Biochemist: Which surface does this nanobody cover on its target, a PIN domain protein from Campylobacter?

The target sequence is: MNRVFLDTNSLIDILIDENNSKEYDKIRGSADNIKNSRVVIEEYLEQGYTLVVNTTSITNTTYFLQDRQKIATDIVIDKISMIEEDEDLFLVVLETKQIRQKAREYARENDADYEDALQYFCAKESGCDTIITNDKNFPKLDIRLTRTNKNLENYYPNTIK

The starting binder is: DVQLVESGGGLVQPGGSLRLSCAASGDKFSRYTMGWYRQAPGKQRELVATIGVFLLTNYADSVKGRFTISRDNAKNTVYLQMNSLRPEDTAVYYCNARRTDTGGIILDYWGQGTLVTVSS

Predicted starting complex, target first:
Amino acid sequence: MNRVFLDTNSLIDILIDENNSKEYDKIRGSADNIKNSRVVIEEYLEQGYTLVVNTTSITNTTYFLQDRQKIATDIVIDKISMIEEDEDLFLVVLETKQIRQKAREYARENDADYEDALQYFCAKESGCDTIITNDKNFPKLDIRLTRTNKNLENYYPNTIK
Amino acid sequence: DVQLVESGGGLVQPGGSLRLSCAASGDKFSRYTMGWYRQAPGKQRELVATIGVFLLTNYADSVKGRFTISRDNAKNTVYLQMNSLRPEDTAVYYCNARRTDTGGIILDYWGQGTLVTVSS
Repeated sequence: MNRVFLDTNSLIDILIDENNSKEYDKIRGSADNIKNSRVVIEEYLEQGYTLVVNTTSITNTTYFLQDRQKIATDIVIDKISMIEEDEDLFLVVLETKQIRQKAREYARENDADYEDALQYFCAKESGCDTIITNDKNFPKLDIRLTRTNKNLENYYPNTIK
Repeated sequence: DVQLVESGGGLVQPGGSLRLSCAASGDKFSRYTMGWYRQAPGKQRELVATIGVFLLTNYADSVKGRFTISRDNAKNTVYLQMNSLRPEDTAVYYCNARRTDTGGIILDYWGQGTLVTVSS
């Protein structure tokens, strides 16, 4: 069963209201950023992939849509319900004590962002073969990183660990 | 299992407009890529437009700028707004629902079609 992890920004990209995307585009710097993310993610769906997200990303996405984009509560809850209720489309990963411990150890040892490490270990423990992220500082370890920003290069692991 | 029922076809003059609807029932509509295809007499069925799970759209070159596909997941309905219609748009229009399941099996469902005739 093929699994691809979405970072928080990639999840936002597929849920954002295109009519309110101007505020989001200021942060991203790409006029086509939302479309490029949807193209990449729908290509994984066409290959039979399950989309994987962690619980913190759902909370952060809800905050962004509701508080930053001012999208109506009903509409935001409908979007979140799709993620949490469609088991063929999404797998939601809990941040267990073990995952959190690995993320803290990695962040301390590498002076790395804790939430990036948390998402990496959520992806690893759920068996993802790919993580979709445009974060240049996301851990470059044993899992492929696929970019949705056309100005960034994918990361392919050089060695099997 | 998905059942698809098209409506909105008819006779229209060149330059006119029609809106096709496709009502879906059965499995969850929101997880499918939805599409419109058409088949004119003596020709092969051809893609007109698709709309993905996250609203990515694709159009045949022959309809770009004239046709618009949209979906309403709350109503389990996909639409095709057809403007500036031409005689070569005359065909039976078919609704399609497609996805690949987690086992890698392509699930592909079709409606019975609705006739669009563009004639002066």

Structural biologist: It covers a helical face running from target K35 to E46, a hydrophobic patch including I14, L45, L51 and F90, and an acidic loop carrying D86 and D88. All structures and binding effects here are computed, with none measured. Numbering is sequential along each chain and follows no antibody scheme.

Biochemist: Binder D101, in CDR3, only grazes target G48. Does D101N sacrifice binding strength?

Structural biologist: No, predicted strength is preserved. The asparagine grazes G48 too, so the charge seems to matter little here. The starting design remains the incumbent, the best so far, on which each new variant is built.

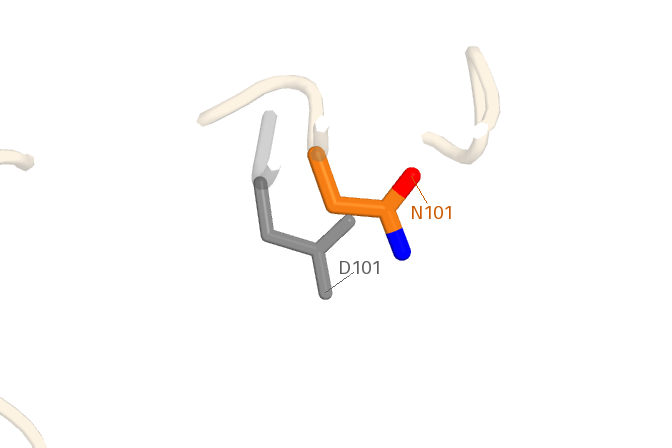
Binder D101N, with the old side chain gray and the new one orange; target residues, blue in close-ups, are too distant to be drawn here. The close-ups each come from a single predicted structure, whose polar contacts are dashed; some don't hold up in repeat predictions, and the text doesn't count them.

Biochemist: In CDR2, V53 rests against target L45, and F54 nestles among target I14, I41, E42, L45, L51 and F90. Both make backbone hydrogen bonds to E42. Does V53Y with F54L disrupt the binder's association with the target?

Structural biologist: Yes, predicted association is severely disrupted, and no reliable pose emerges. Tyrosine may crowd the helix while leucine underfills the patch, but their effects cannot be separated.

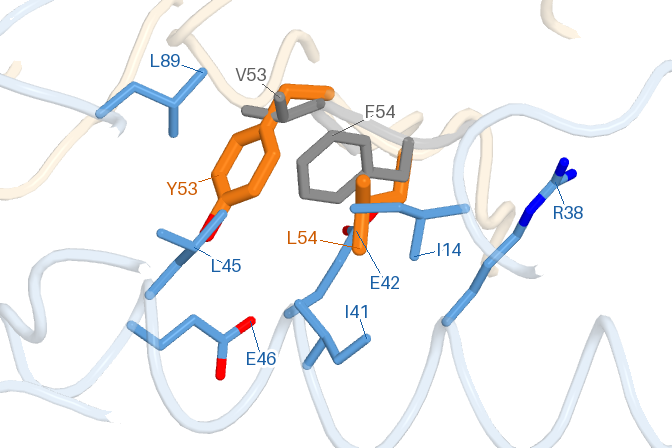
V53Y and F54L laid onto the earlier pose, near target I14, E42 and L45.

Biochemist: R31, in CDR1, forms salt bridges with target D86 and D88, while binder F54 occupies the hydrophobic patch. Give me a call on R31H with F54K: keep, cut, or indifferent?

Structural biologist: Cut; predicted binding worsens greatly, and the binder's placement is uncertain. Histidine probably pairs less well with the acids, and lysine would bring charge into nonpolar surroundings.

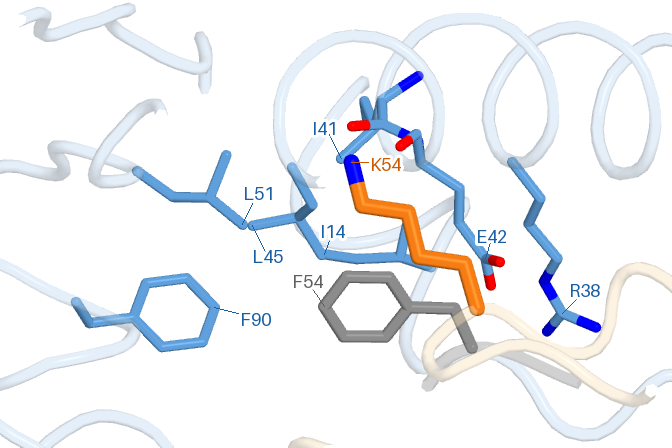
F54K laid onto the earlier pose, among target I14, L45, L51 and F90.

Biochemist: Along CDR2, V53 meets target E42 and L45, L55 brushes target R38 and E42, and L56 lies against target K35 and V39. Do V53M, L55E and L56M together sacrifice strength?

Structural biologist: Yes, modelled strength is sacrificed. M53 turns to target M82, L89 and F90, M56 moves to R38 and E42, and E55 skims E42, where like charges may repel. Binder K28 replaces R31 as the salt-bridge partner of target D88. No single mutation can be blamed.

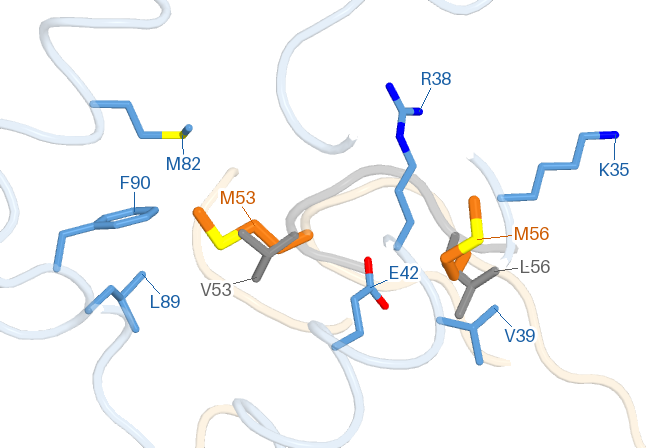
V53M and L56M, with target R38, E42, M82, L89 and F90.

Biochemist: G52, also in CDR2, hardly reaches target E42, and its neighbour V53 contacts E42 and L45. Does G52P with V53F disrupt association?

Structural biologist: Yes, association is predicted to suffer. P52 meets target E42, F53 meets L45 and E46, and the pose shifts. Binder R31 trades its D86 salt bridge for hydrogen bonds to the target backbone, while F54 loses its I41 contact and E42 hydrogen bond. The added bulk may displace the loop.

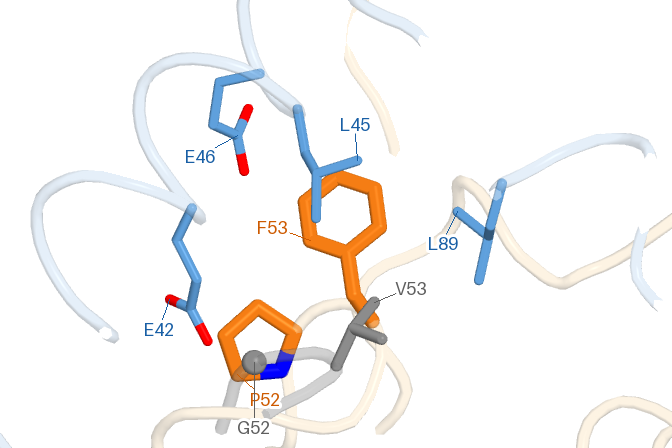
G52P and V53F, with target E42, L45 and E46.

Biochemist: Binder R31 holds the acidic loop, F54 the hydrophobic patch, and L56 the helix at K35 and V39. Your call on R31N, F54K and L56R?

Structural biologist: Cut; computed binding is far weaker, with no dependable pose. Losing the salt bridges, burying a lysine and placing arginine near target K35 and R38 could each contribute.

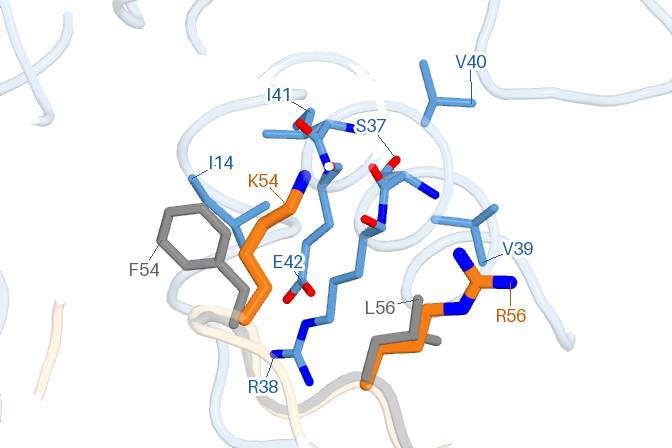
F54K and L56R laid onto the earlier pose, near target I14, R38, V39 and E42.

Biochemist: Binder R31 pairs with target D86 and D88, while G52 and L55 lightly touch the target helix. Do R31I, G52V and L55Q sacrifice strength?

Structural biologist: Yes, predicted strength drops. I31 leans on target L89, V52 meets E42, and Q55 just reaches E18, but binder V53 leaves target L45. The new contacts apparently fail to repay the lost packing and charge pairing.

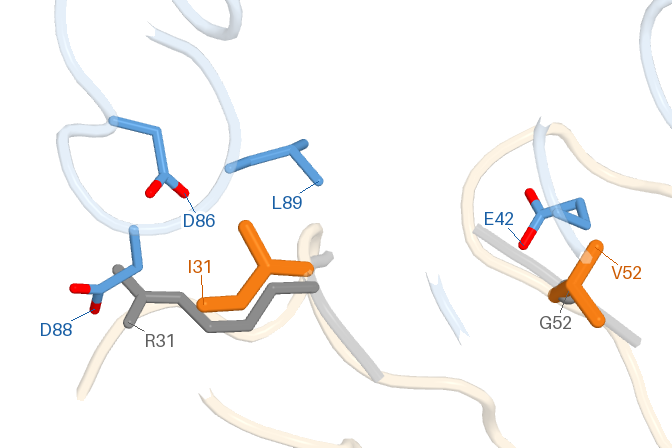
R31I and G52V, with target E42, D86, D88 and L89.

Biochemist: S30, in CDR1, has no consistent target contact. Does S30Y disrupt association?

Structural biologist: No, predicted association is promoted. Y30 lies against target M82, D86 and L89 and hydrogen-bonds to D86, while binder R31 also gains L89. Tyrosine probably suits this mixed surface by offering a ring to the nonpolar residues and a hydroxyl to the acid. This variant becomes the incumbent.

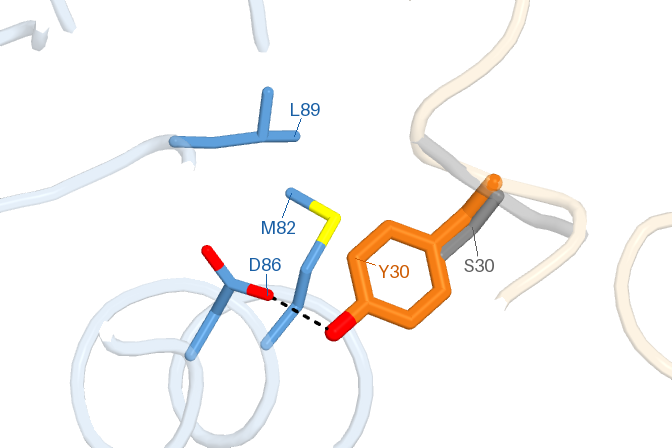
S30Y, with target M82, D86 and L89.

Biochemist: Binder F54 still sits in the hydrophobic patch, beside target E42. Keep, cut, or indifferent on F54E?

Structural biologist: Cut; modelled binding worsens sharply, and the binder cannot be placed with confidence. A carboxylate is likely costly to strip of water, especially next to another acid.

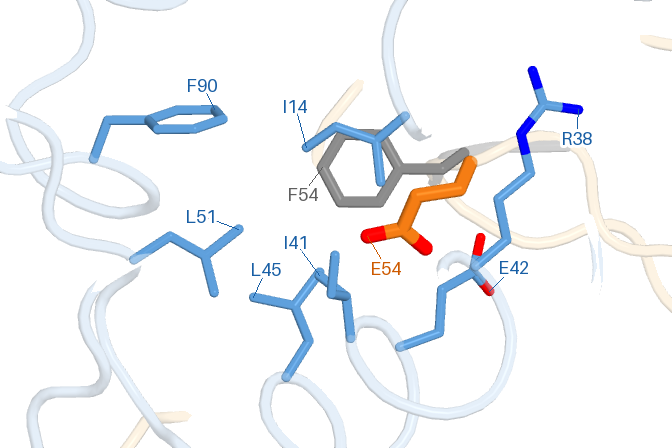
F54E laid onto the earlier pose, among target I14, E42, L45 and F90.

Biochemist: K28, in CDR1, has no regular partner. Binder Y30 covers target M82, D86 and L89, and G52 skims target E42. Do K28I, Y30S and G52S sacrifice strength?

Structural biologist: Yes, a great deal of predicted strength is lost. I28 and S30 only brush target D86. S52 hydrogen-bonds to E42, but binder R31 and V53 lose their packing against L89 and L45, respectively. Undoing the helpful tyrosine plausibly explains part of the loss.

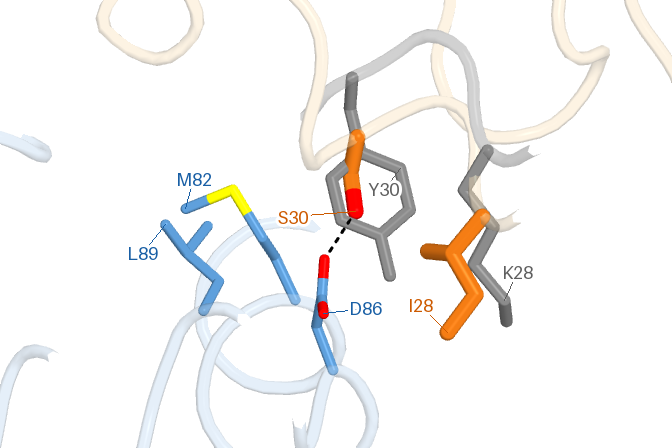
Y30S and K28I, with target M82, D86 and L89.

Biochemist: In CDR3, D101 grazes target G48 and T102 rests on target M1. Does D101N with T102S disrupt association?

Structural biologist: No, association is promoted in the prediction, and both mutations join the incumbent. S102 keeps M1 and hydrogen-bonds to target D88 through backbone and side chain, while binder R31 lets go of D88. N101 only skirts G48 and D88. Since D101N alone is neutral in the starting design, the serine is the likelier contributor, though it is not tried alone.

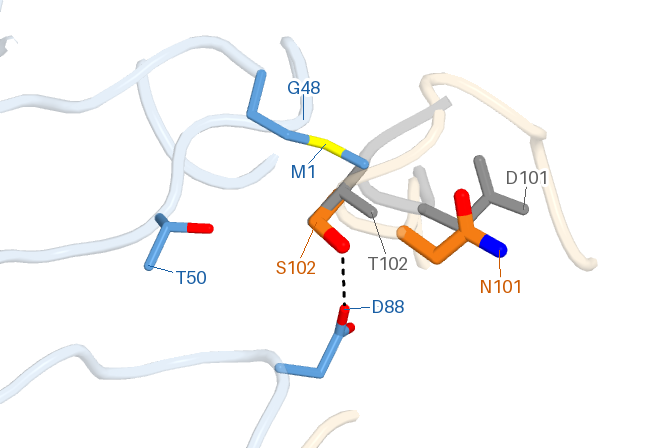
T102S and D101N, with target M1, G48, T50 and D88.

Biochemist: R99, in CDR3, forms a salt bridge with target D88. What is your call on R99N?

Structural biologist: Cut; predicted binding worsens greatly. N99 finds no lasting partner, although binder T100 gains contact with target E46. The short, neutral amide presumably lacks both the reach and the charge to hold D88.

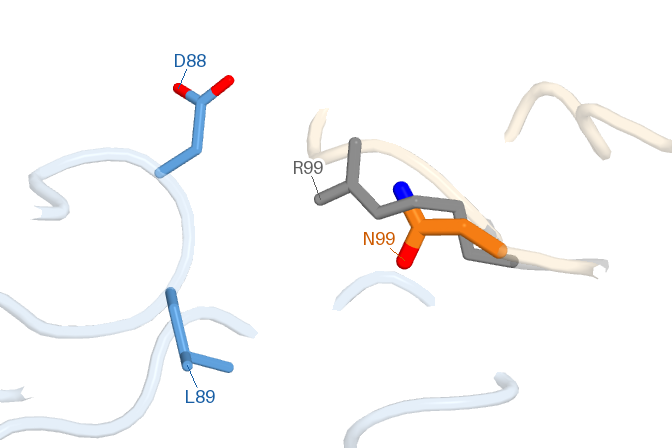
R99N, with target D88 and L89.

Biochemist: The ring of binder F54 reaches target I14, I41, L45, L51 and F90. Does F54W sacrifice strength?

Structural biologist: Yes, computed strength falls. W54 stays on the patch but loses L51 and F90, and its backbone hydrogen bond moves from target E42 to R38. Binder V53 and L56 lose contacts, while K28 and R31 gain salt bridges to the acidic loop. The larger ring may unsettle its neighbours.

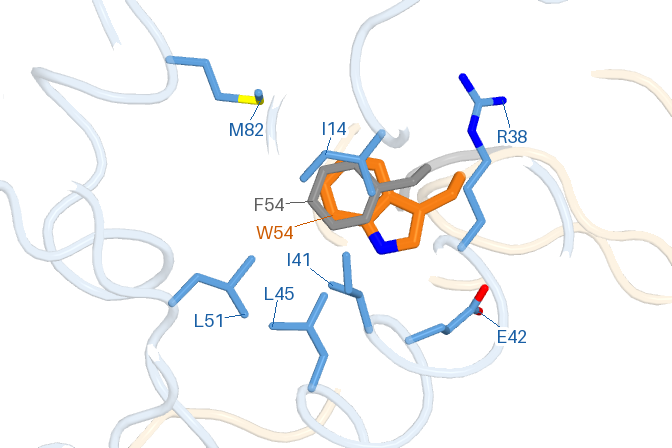
F54W, with target I14, R38, E42 and L45.

Biochemist: Binder Y30 and R31 both engage target D86 and L89, Y30 also meets M82, and F54 fills the patch. Do Y30L, R31Y and F54Q disrupt association?

Structural biologist: Yes, predicted association is badly disrupted, leaving no trustworthy pose. Removing the groups that pair with D86 while making position 54 polar probably weakens both regions.

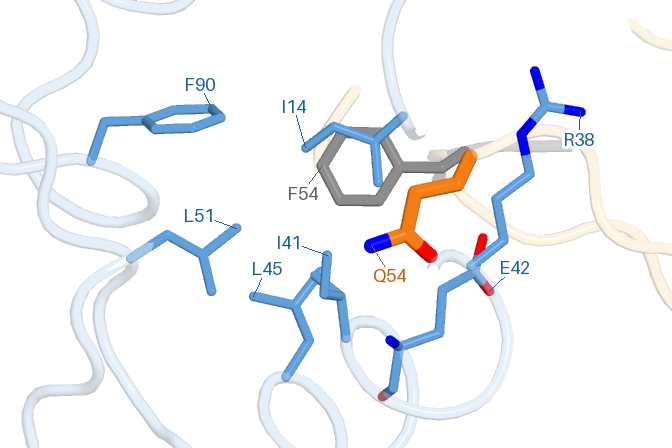
F54Q laid onto the earlier pose, among target I14, L45, L51 and F90.

Biochemist: Binder R31 pairs with target D86, F54 sits in the patch, and S102 contacts target M1 and D88. Keep, cut, or indifferent on R31N, F54Y and S102I?

Structural biologist: Cut; expected binding is far weaker, and the pose is too uncertain to assign contacts. The variant removes a charge and a hydroxyl facing the acidic loop and may bury a new hydroxyl in the patch. Any of these could hurt.

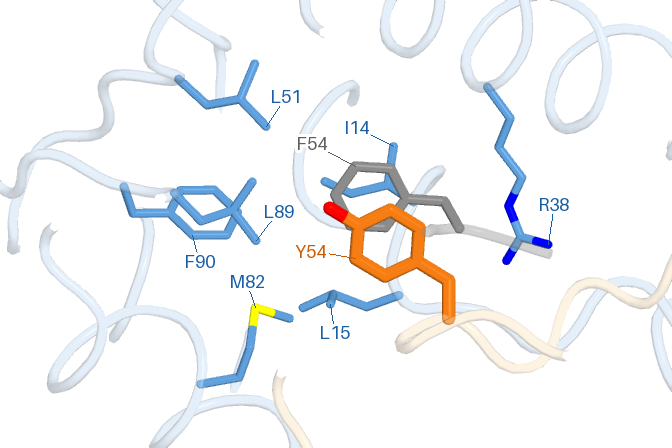
F54Y, with target I14, L51, M82, L89 and F90.

Biochemist: Binder G52 skims target E42, and V53 contacts E42 and L45. T100, in CDR3, touches target G48 and hydrogen-bonds to the E46 backbone. Do G52S, V53I and T100V sacrifice strength?

Structural biologist: No, predicted strength improves, making this the incumbent. S52 hydrogen-bonds to target E42, V100 lies against E46, and I53 only grazes E42 and L45. Binder R98 gains a salt bridge to E46 and L56 adds R38 and E42, though F54 loses I41, L51 and F90. Better pairing with the helix's acids may explain the gain, but the credit belongs to the set.

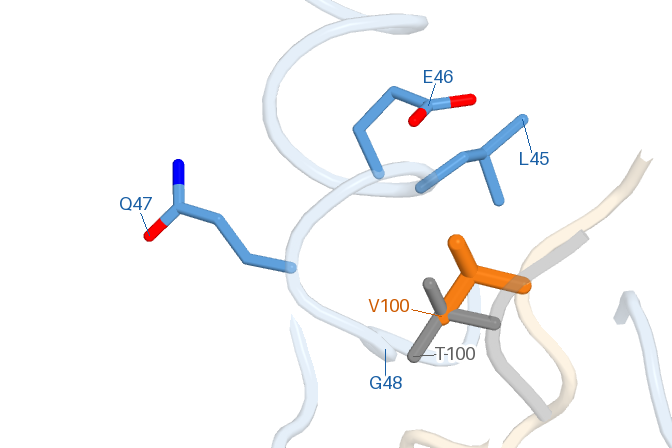
T100V, with target L45, E46, Q47 and G48.

Biochemist: Binder F54 now contacts target I14, R38, E42 and L45, with backbone hydrogen bonds to R38 and E42. Does F54I disrupt association?

Structural biologist: Yes, modelled association is strongly disrupted. I54 touches target I14, R38, I41 and E42 but loses L45 and those hydrogen bonds. Binder R98 and S102 also lose their bonds to E46 and D88. A branched side chain probably seats differently from a flat ring.

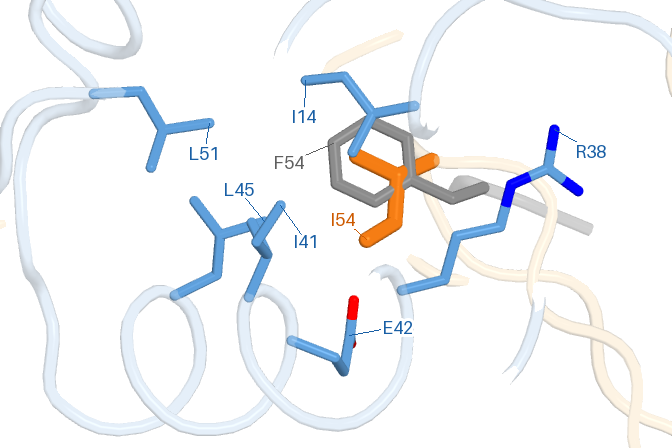
F54I, with target I14, R38, I41, E42 and L45.

Biochemist: Starting from those same F54 contacts, what is your call on F54L?

Structural biologist: Cut; predicted binding is far worse. L54 meets target I14, R38, I41 and E42 and keeps the R38 hydrogen bond, but loses L45 and the E42 bond. Binder L56 also leaves target K35. Hydrophobicity alone seems insufficient here.

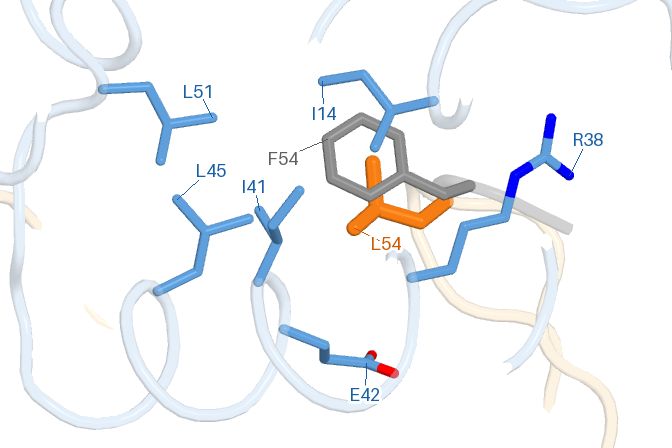
F54L, with target I14, R38, I41, E42 and L45.

Biochemist: Which design is best overall?

Structural biologist: The incumbent carrying S30Y, G52S, V53I, T100V, D101N and T102S. It is predicted to bind far better than the start, with a confidently modelled interface.

Its sequence is: DVQLVESGGGLVQPGGSLRLSCAASGDKFYRYTMGWYRQAPGKQRELVATISIFLLTNYADSVKGRFTISRDNAKNTVYLQMNSLRPEDTAVYYCNARRVNSGGIILDYWGQGTLVTVSS

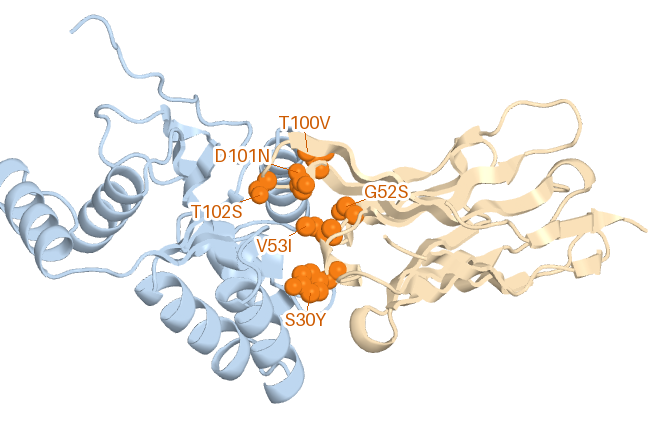
The final complex, with the target pale blue, the binder pale orange and side chains that differ from the start as orange spheres.

Biochemist: So what does this target want from a binder?

Structural biologist: The predictions favor phenylalanine at binder position 54, against target I14 and L45. Around the acidic loop, they favor tyrosine at 30 to span target M82, D86 and L89, arginines at 31 and 99 to pair with D86 and D88, and a small hydrogen-bonding residue at 102. Along the helix, the favored design sets binder S52 against target E42, R98 and V100 against E46, and the nonpolar L56 across K35 to E42, although these contributions are not isolated.

The predictions argue against removing the charge at binder 99, and against combinations that put proline or valine at 52 or an aromatic ring at 53. Most consistently, they disfavor replacing F54: every variant that does so, whether with a charged, polar, aliphatic or larger aromatic side chain, is expected to bind more weakly.